# Fitting a minibinder to a strand edge on a Streptomyces DUF4262 protein

An exposed β-strand poses two chemical problems at once. Its backbone needs hydrogen-bond partners in the right register, while the nonpolar side chains around it need a cover of matching shape. The target here, a DUF4262 domain-containing protein from Streptomyces, offers such a strand beside a helix, and the binder is a 75-residue miniprotein. All structures and changes in binding described here come from computation, not experiment.

Target sequence: MKNDPVDPRAEAARIVKQFGHAVVCLPDSQGRHLAYTVGLSDRPGRGHELALTGQLSQTAGIVLNGTIDELILDGLVPSEDLVLTILSRLPVRFRRVDTSRFEVTHRSGRRPAVWQVLLPDANGSYPGDPSYQVAFIQPLL

Starting binder: MKKKKYRFKFYKVVERENEDGESEFVPLELLAEVVLDEDDANELMDIFGFEEGAVLMSPFGDMTYIQAEEIEEEE

Modelled complex:
């Protein structure tokens, strides 16, 4: 029996093959904390990936997976008008991302639409709203 | 003449809160290690969008930390 060489692309592909998608988390010393999905866009009826900023890796995974679960359960796709309650109580919104500067190549070679999941601050405001609390760091992509 | 090389280490990790109240990744197990030349390493880091490291997470929360380390070229 031979040990296969480890290849990070193959590891992501293995998770996607086994579970339907993977989450990649990029810790950022400047507080960005970018996380995004891979492989979701290849699932029937999806055609998109999701992204999130401002959350630590475990929390980002919980939010992104909770968003995916709710979108699938409700038969929805992201849109700028959609407010989706995930995890039983967290209303998230979606923002279309311009991926020209932040391209993640899925092994399929397609460039799917990417939607940033937006979380509310303590007062229920979202990034881009005039009242959004800047202490809740959530950079727009 | 020689190109830079990078060591990639793959750790099974958990995320814990440190003494300062900040989250950090705690390595539980080194799963694998590979050395790539500069061209291969840069392509891989560009694909994932990182310079030093990234976490791959399954839908069930299993985390693998991929750490890239430039190996200094001597002689």
């Amino acid at each position: 029996m031979k040990n296969d060489p480890v290849d990070p692309r193959a590891e992501a592909a293995r998770i996607v093959k086994q579970f339907g998608h993977a989450v990649v988390c990029l810790p950022d010393s400047q507080g960005r904390h970018l996380a995004y999905t891979v492989g979701l866009s290849d699932r029937p009826g999806r055609g998109h990936e999701l992204a999130l900023t401002g959350q630590l890796s475990q929390t980002a995974g919980i939010v992104l997976n909770g968003t995916i679960d709710e979108l699938i359960l409700d038969g929805l796709v992201p849109s700028e008008d959609l407010v989706l309650t995930i995890l039983s109580r967290l209303p998230v919104r979606f923002r279309r991302v311009d991926t020209s500067r932040f391209e993640v190549t899925h092994r399929s070679g397609r460039r799917p639409a990417v939607w940033q999941v937006l979380l509310p601050d303590a007062n229920g405001s979202y990034p881009g709203d005039p009242s959004y609390q800047v202490a809740f760091i959530q950079p727009l992509l | 003449m020689k190109k830079k090389k990078y060591r990639f280490k793959f750790y099974k990790v958990v995320e814990r809160e440190n003494e300062d109240g900040e989250s950090e990744f705690v390595p539980l197990e080194l799963l694998a290690e590979v050395v790539l030349d500069e061209d291969d390493a840069n392509e891989l880091m560009d694909i994932f969008g990182f310079e030093e490291g990234a976490v791959l997470m399954s839908p069930f929360g299993d985390m693998t930390y991929i750490q890239a380390e430039e190996i200094e070229e001597e002689e």

At the start, binder V55 and M57, in its third strand, pair with the backbone of target C25 and V23. Binder F48 and L56 lie between the target's helix and V24. Each mutant is built from and compared with the reference, meaning the best design so far.

## 1. L56M

L56M scores below the reference. In the starting design, binder L56 packs against target E11, A12 and V24, but the mutant has no reliably predicted placement. Methionine is also nonpolar, though longer, unbranched and more flexible, which suggests that shape matters here as well as hydrophobicity.

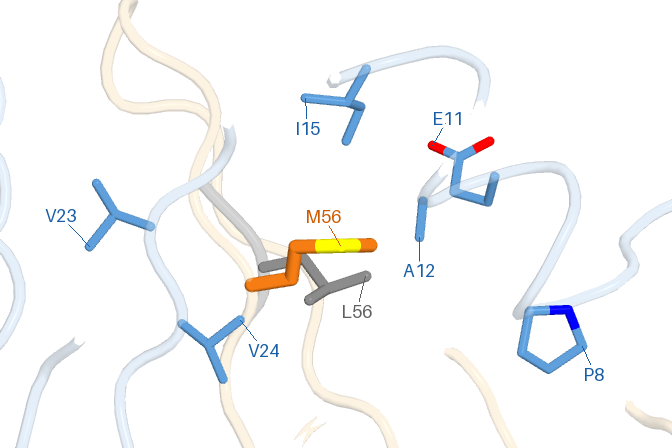
Binder L56M near target E11, A12 and V24, with the old side chain in gray, the new one in orange and target residues in blue. Throughout, dashed lines are the polar contacts of just the one model drawn; the discussion ignores those that don't recur across predictions.

## 2. L56F/M57D

This pair also scores below the reference, and its docking is uncertain. Phenylalanine is a bulky, rigid replacement for the leucine. Aspartate puts a charge where binder M57 pairs with target V23 and packs on S57 and G61, and it is a poor strand former. Either change could be responsible.

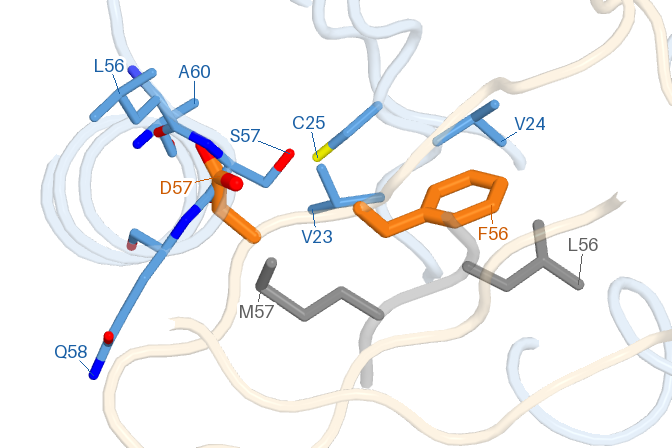
L56F/M57D laid onto the earlier pose, near target V23, V24, C25 and S57.

## 3. E15K

With E15K, the design scores below the reference. Binder E15, in the first strand, rests on target L56 and S57 and hydrogen-bonds to the backbone of Q58. No dependable pose emerges for the mutant. A carboxylate can accept a bond from a backbone NH and lysine cannot, a plausible reason for the drop.

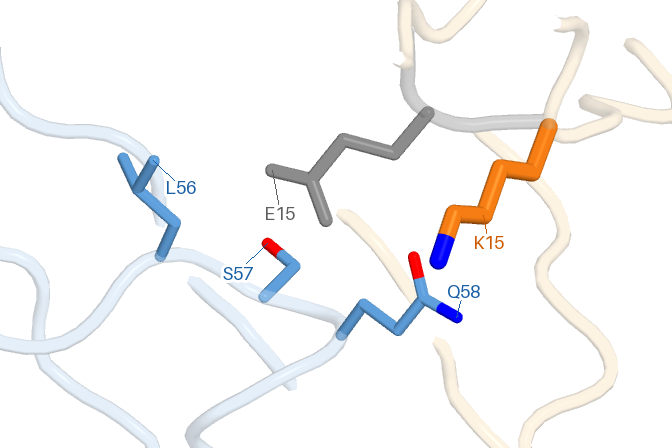
E15K laid onto the earlier pose, beside target L56, S57 and Q58.

## 4. V55E/S58D

V55E/S58D scores below the reference and leaves the binding geometry unresolved. Binder V55 pairs with target C25, while S58 touches target F19. The mutant gives up a strand-favoring valine and brings two negative charges to largely nonpolar surroundings. Both effects may cost something, but they cannot be separated.

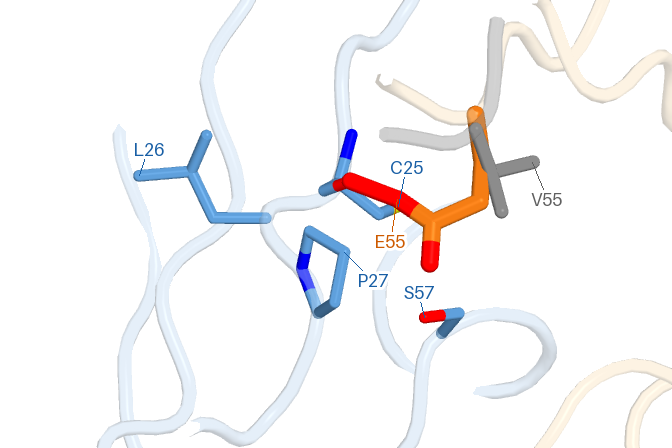
V55E near target C25, L26, P27 and S57.

## 5. L44I/L56S

Together, L44I and L56S score below the reference. Binder L44, in the helix, originally touches target P8; the mutant cannot be placed with confidence. Isoleucine keeps leucine's size, whereas serine removes most of the side chain covering target A12 and V24. Serine is the likelier cause, though this pair does not prove it.

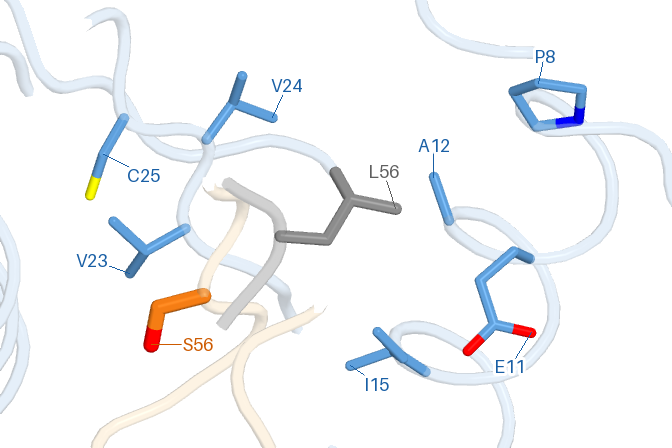
L56S laid onto the earlier pose, near target E11, A12 and V24.

## 6. A54I

A54I scores far above the reference. Alanine at this spot in the binder's third strand only grazes target V24 through P27, whereas isoleucine packs on L26. Its larger, β-branched side chain probably both buries more nonpolar surface and steadies the pairing strand.

The interface also shifts elsewhere. Binder F10 gains target E11, and binder M63 gains S57 and Q58, while binder S23, A32 and L44 lose their contacts with target L56, V6 and P8, respectively. This mutant becomes the reference.

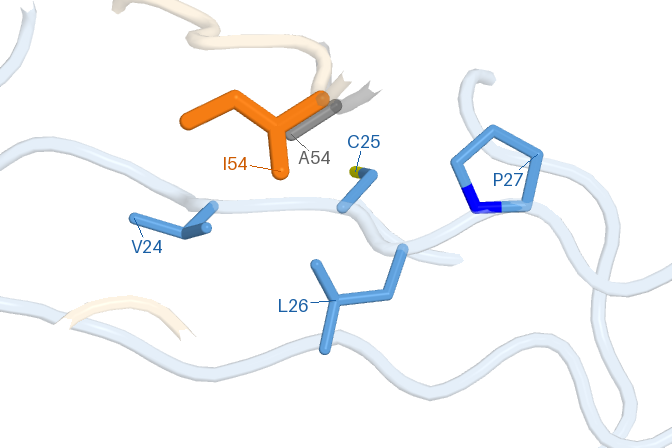
A54I beside target V24, C25, L26 and P27.

## 7. L30Y/S58N

The L30Y/S58N mutant scores above the reference. Binder position 30, in the second strand, has no lasting contact with the target as either leucine or tyrosine. N58 packs on target F19 just as serine did. The contacts do not explain the gain, and neither change can claim it alone. Both join A54I in the new reference.

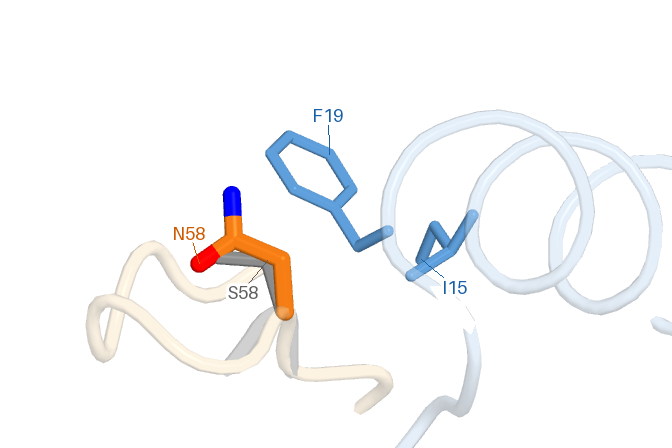
S58N near target I15 and F19.

## 8. M45L

M45L scores below the reference. Neither side chain at this position in the binder's helix holds a contact with the target. Elsewhere, binder I47 loses target E103, while binder F10 and L44 pick up P8. The effect is presumably indirect, perhaps through the way the helix sits against the rest of the binder.

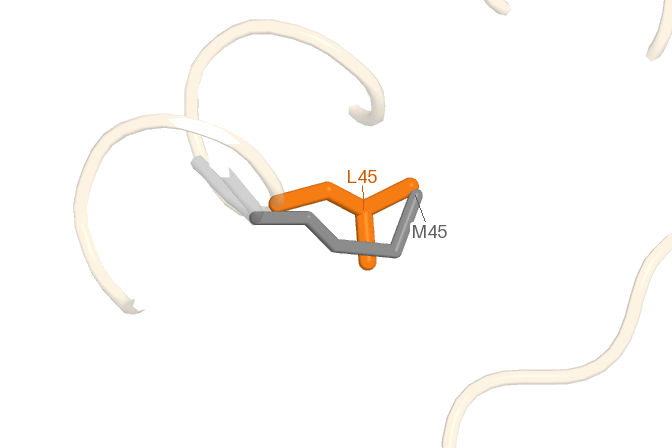
M45L, with no target residue close enough to be drawn.

## 9. L44Q/L56W

This double mutant scores far below the reference, with no trustworthy model of the complex. Binder L44, which now lies against target D7 and R9, becomes polar. Tryptophan probably overfills the space that leucine occupies by target A12 and V24. Glutamine may share the blame, but smaller, larger and similarly sized replacements for binder L56 have all appeared in losing mutants.

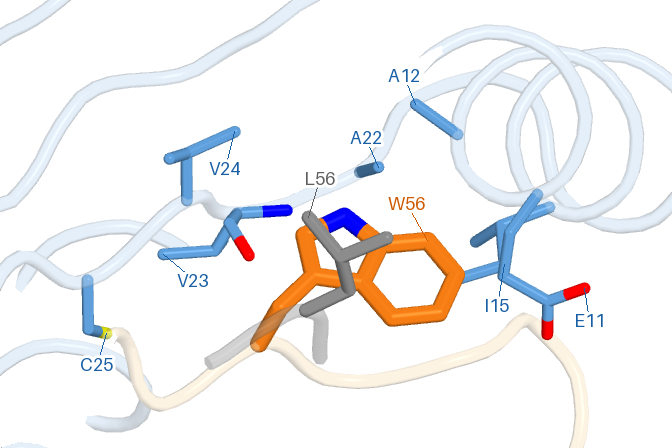
L56W laid onto the earlier pose, near target E11, A12, I15 and V24.

## 10. E17W/E22Y

Introducing E17W/E22Y gives a design that scores below the reference. Binder W17 packs on target L56, as the glutamate already did. Binder E22 only brushes target D28, G31, H33 and L56, and tyrosine there finds no stable partner. Although binder F10 gains target P8, the two aromatic rings reach no new residue, so they may simply replace well-solvated charges with exposed nonpolar surface.

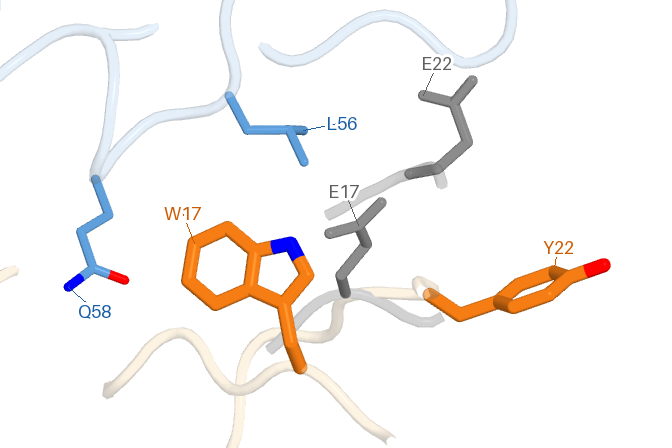
E17W/E22Y near target L56 and Q58, with the old binder laid onto the new pose.

## 11. F60K

F60K scores about level with the reference, which is kept. In this binder loop, lysine packs on target F19 as phenylalanine did, plausibly using its methylene groups, so an aromatic ring seems unnecessary. Binder P59 loses its backbone hydrogen bond to target N65 and binder F10 gains target P8, with no clear net effect.

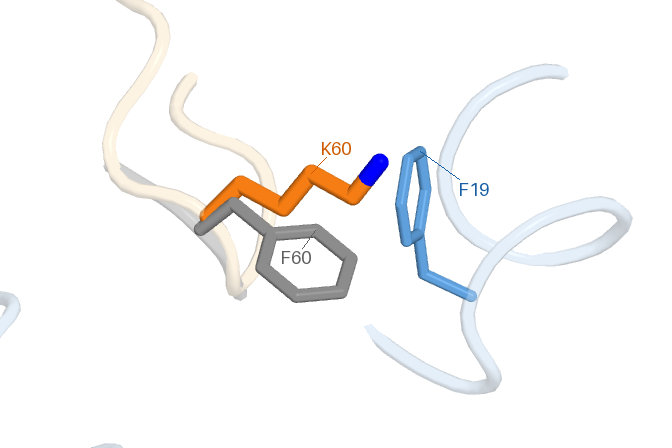
F60K next to target F19.

## 12. I54A/P59T

I54A/P59T scores far below the reference. Restoring alanine reduces the packing on target L26 to a glancing touch. Binder T59 keeps proline's contacts with target F19 and H21 but lacks the backbone bond to N65. Binder I47 also loses target E103, while F10 gains P8.

Given mutant 6, losing isoleucine probably accounts for much of the fall, especially as mutant 11 shed the N65 bond without clear harm. A looser loop without proline could also contribute.

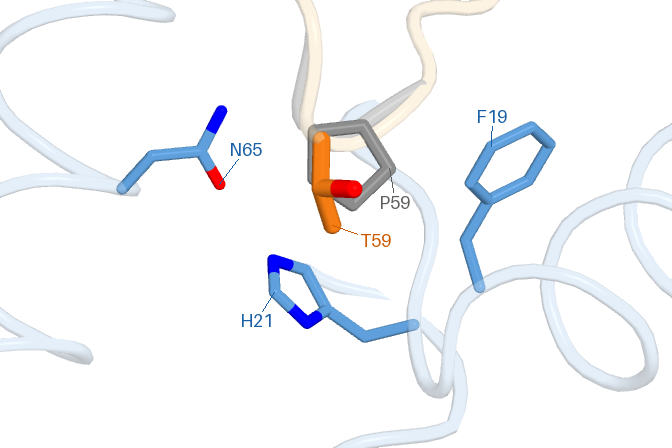
P59T near target F19, H21 and N65.

## 13. F48I/N58V

The combination F48I/N58V scores far below the reference, and its position on the target is uncertain. Binder F48 spans target P8, R9, A12, V24 and V104, and its backbone bonds to Y36. Isoleucine is unlikely to fill that space as a broad ring does. Valine also removes the polar amide beside target F19, so the loss cannot be assigned to F48I alone.

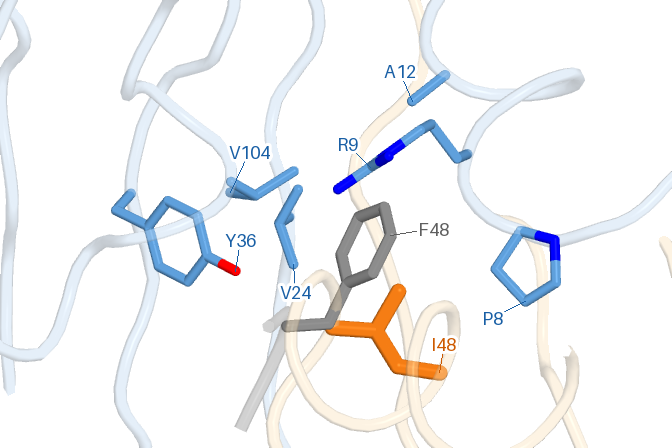
F48I laid onto the earlier pose, among target P8, R9, A12, V24, Y36 and V104.

## 14. F25Y

F25Y scores about the same as the reference and is not carried forward. In the binder's second strand, tyrosine preserves the ring's packing on target P27 and S57 and adds a hydrogen bond to S57. Such a bond may do little more than repay the cost of displacing water.

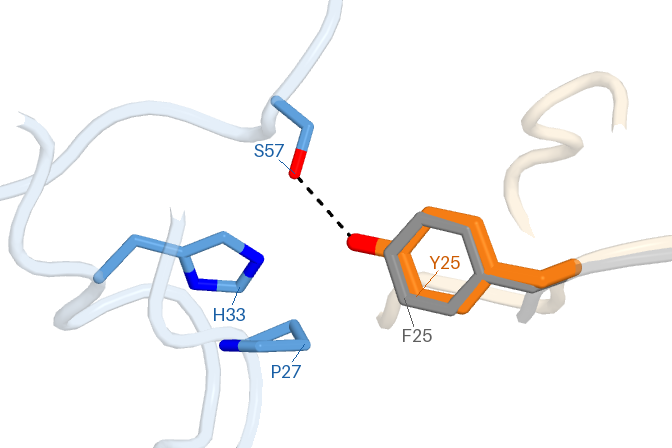
F25Y near target P27, H33 and S57.

## 15. I47V

With I47V, the design scores on a par with the reference, which stays in place. Valine in the binder's helix still packs on target E103 and V104, although the backbone hydrogen bond to V104 disappears. Binder V55 gains target P27. A slightly smaller branched side chain appears sufficient here.

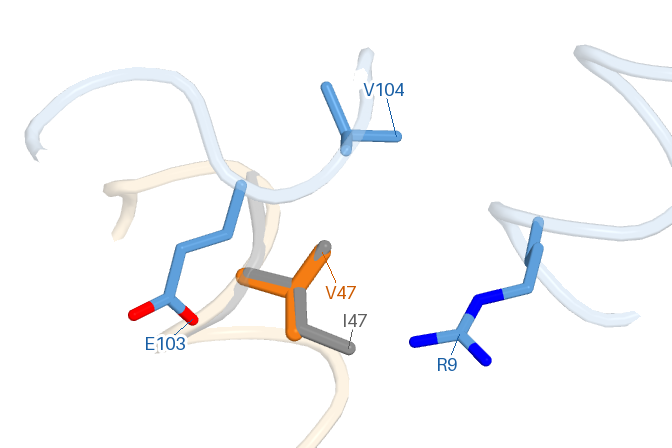
I47V near target R9, E103 and V104.

## 16. L44I

L44I alone scores roughly even with the reference and is not adopted. Binder position 44 keeps target D7 and exchanges R9 for P8, which binder F10 also picks up. This tolerance points to L56S as the problem in mutant 5, although that pair was made in an earlier design.

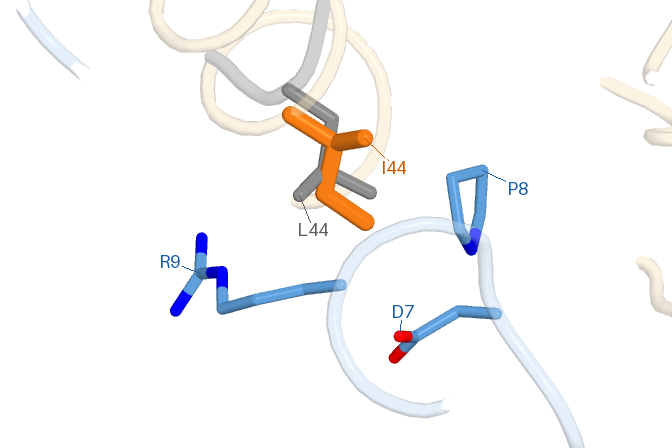
L44I beside target D7, P8 and R9.

## What this target wants

The best design is mutant 7, carrying L30Y, A54I and S58N. It scores far above the starting binder, and its interface is predicted with confidence.

Final binder: MKKKKYRFKFYKVVERENEDGESEFVPLEYLAEVVLDEDDANELMDIFGFEEGIVLMNPFGDMTYIQAEEIEEEE

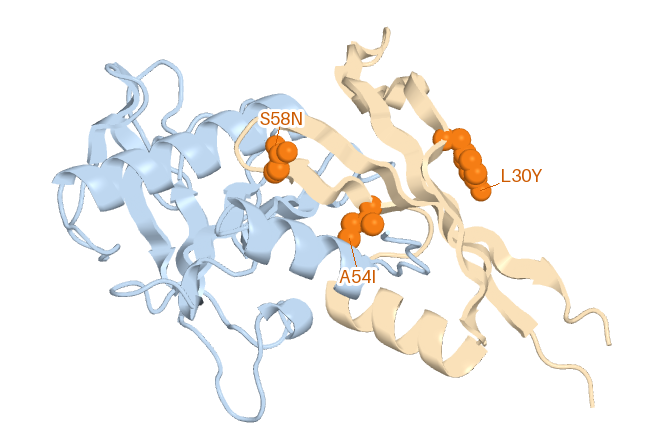
The whole final complex, with the target in pale blue, the binder in pale orange and side chains that differ from the start as orange spheres.

The predictions favor a binder strand that pairs with target V23 and C25 through positions 57 and 55, supported by closely fitting nonpolar side chains. The clearest preferences are for isoleucine over alanine at binder position 54, against target L26, and for leucine at 56, against target A12 and V24. They also favor keeping binder F48 across the target's helix and V24, and binder E15 as a hydrogen-bond acceptor by target Q58. The evidence for F48 comes from a double mutant, as does that for Y30 and N58, which are best kept together.

Binder positions 25, 44 and 47 tolerate the conservative changes tried, and position 60 accepts lysine. The models argue against reshaping binder L56, reversing the charge at 15, putting acids into the pairing strand or adding aromatics that reach no new partner. Even binder M45, which has no steady contact with the target, is predicted to be better left alone than changed to leucine.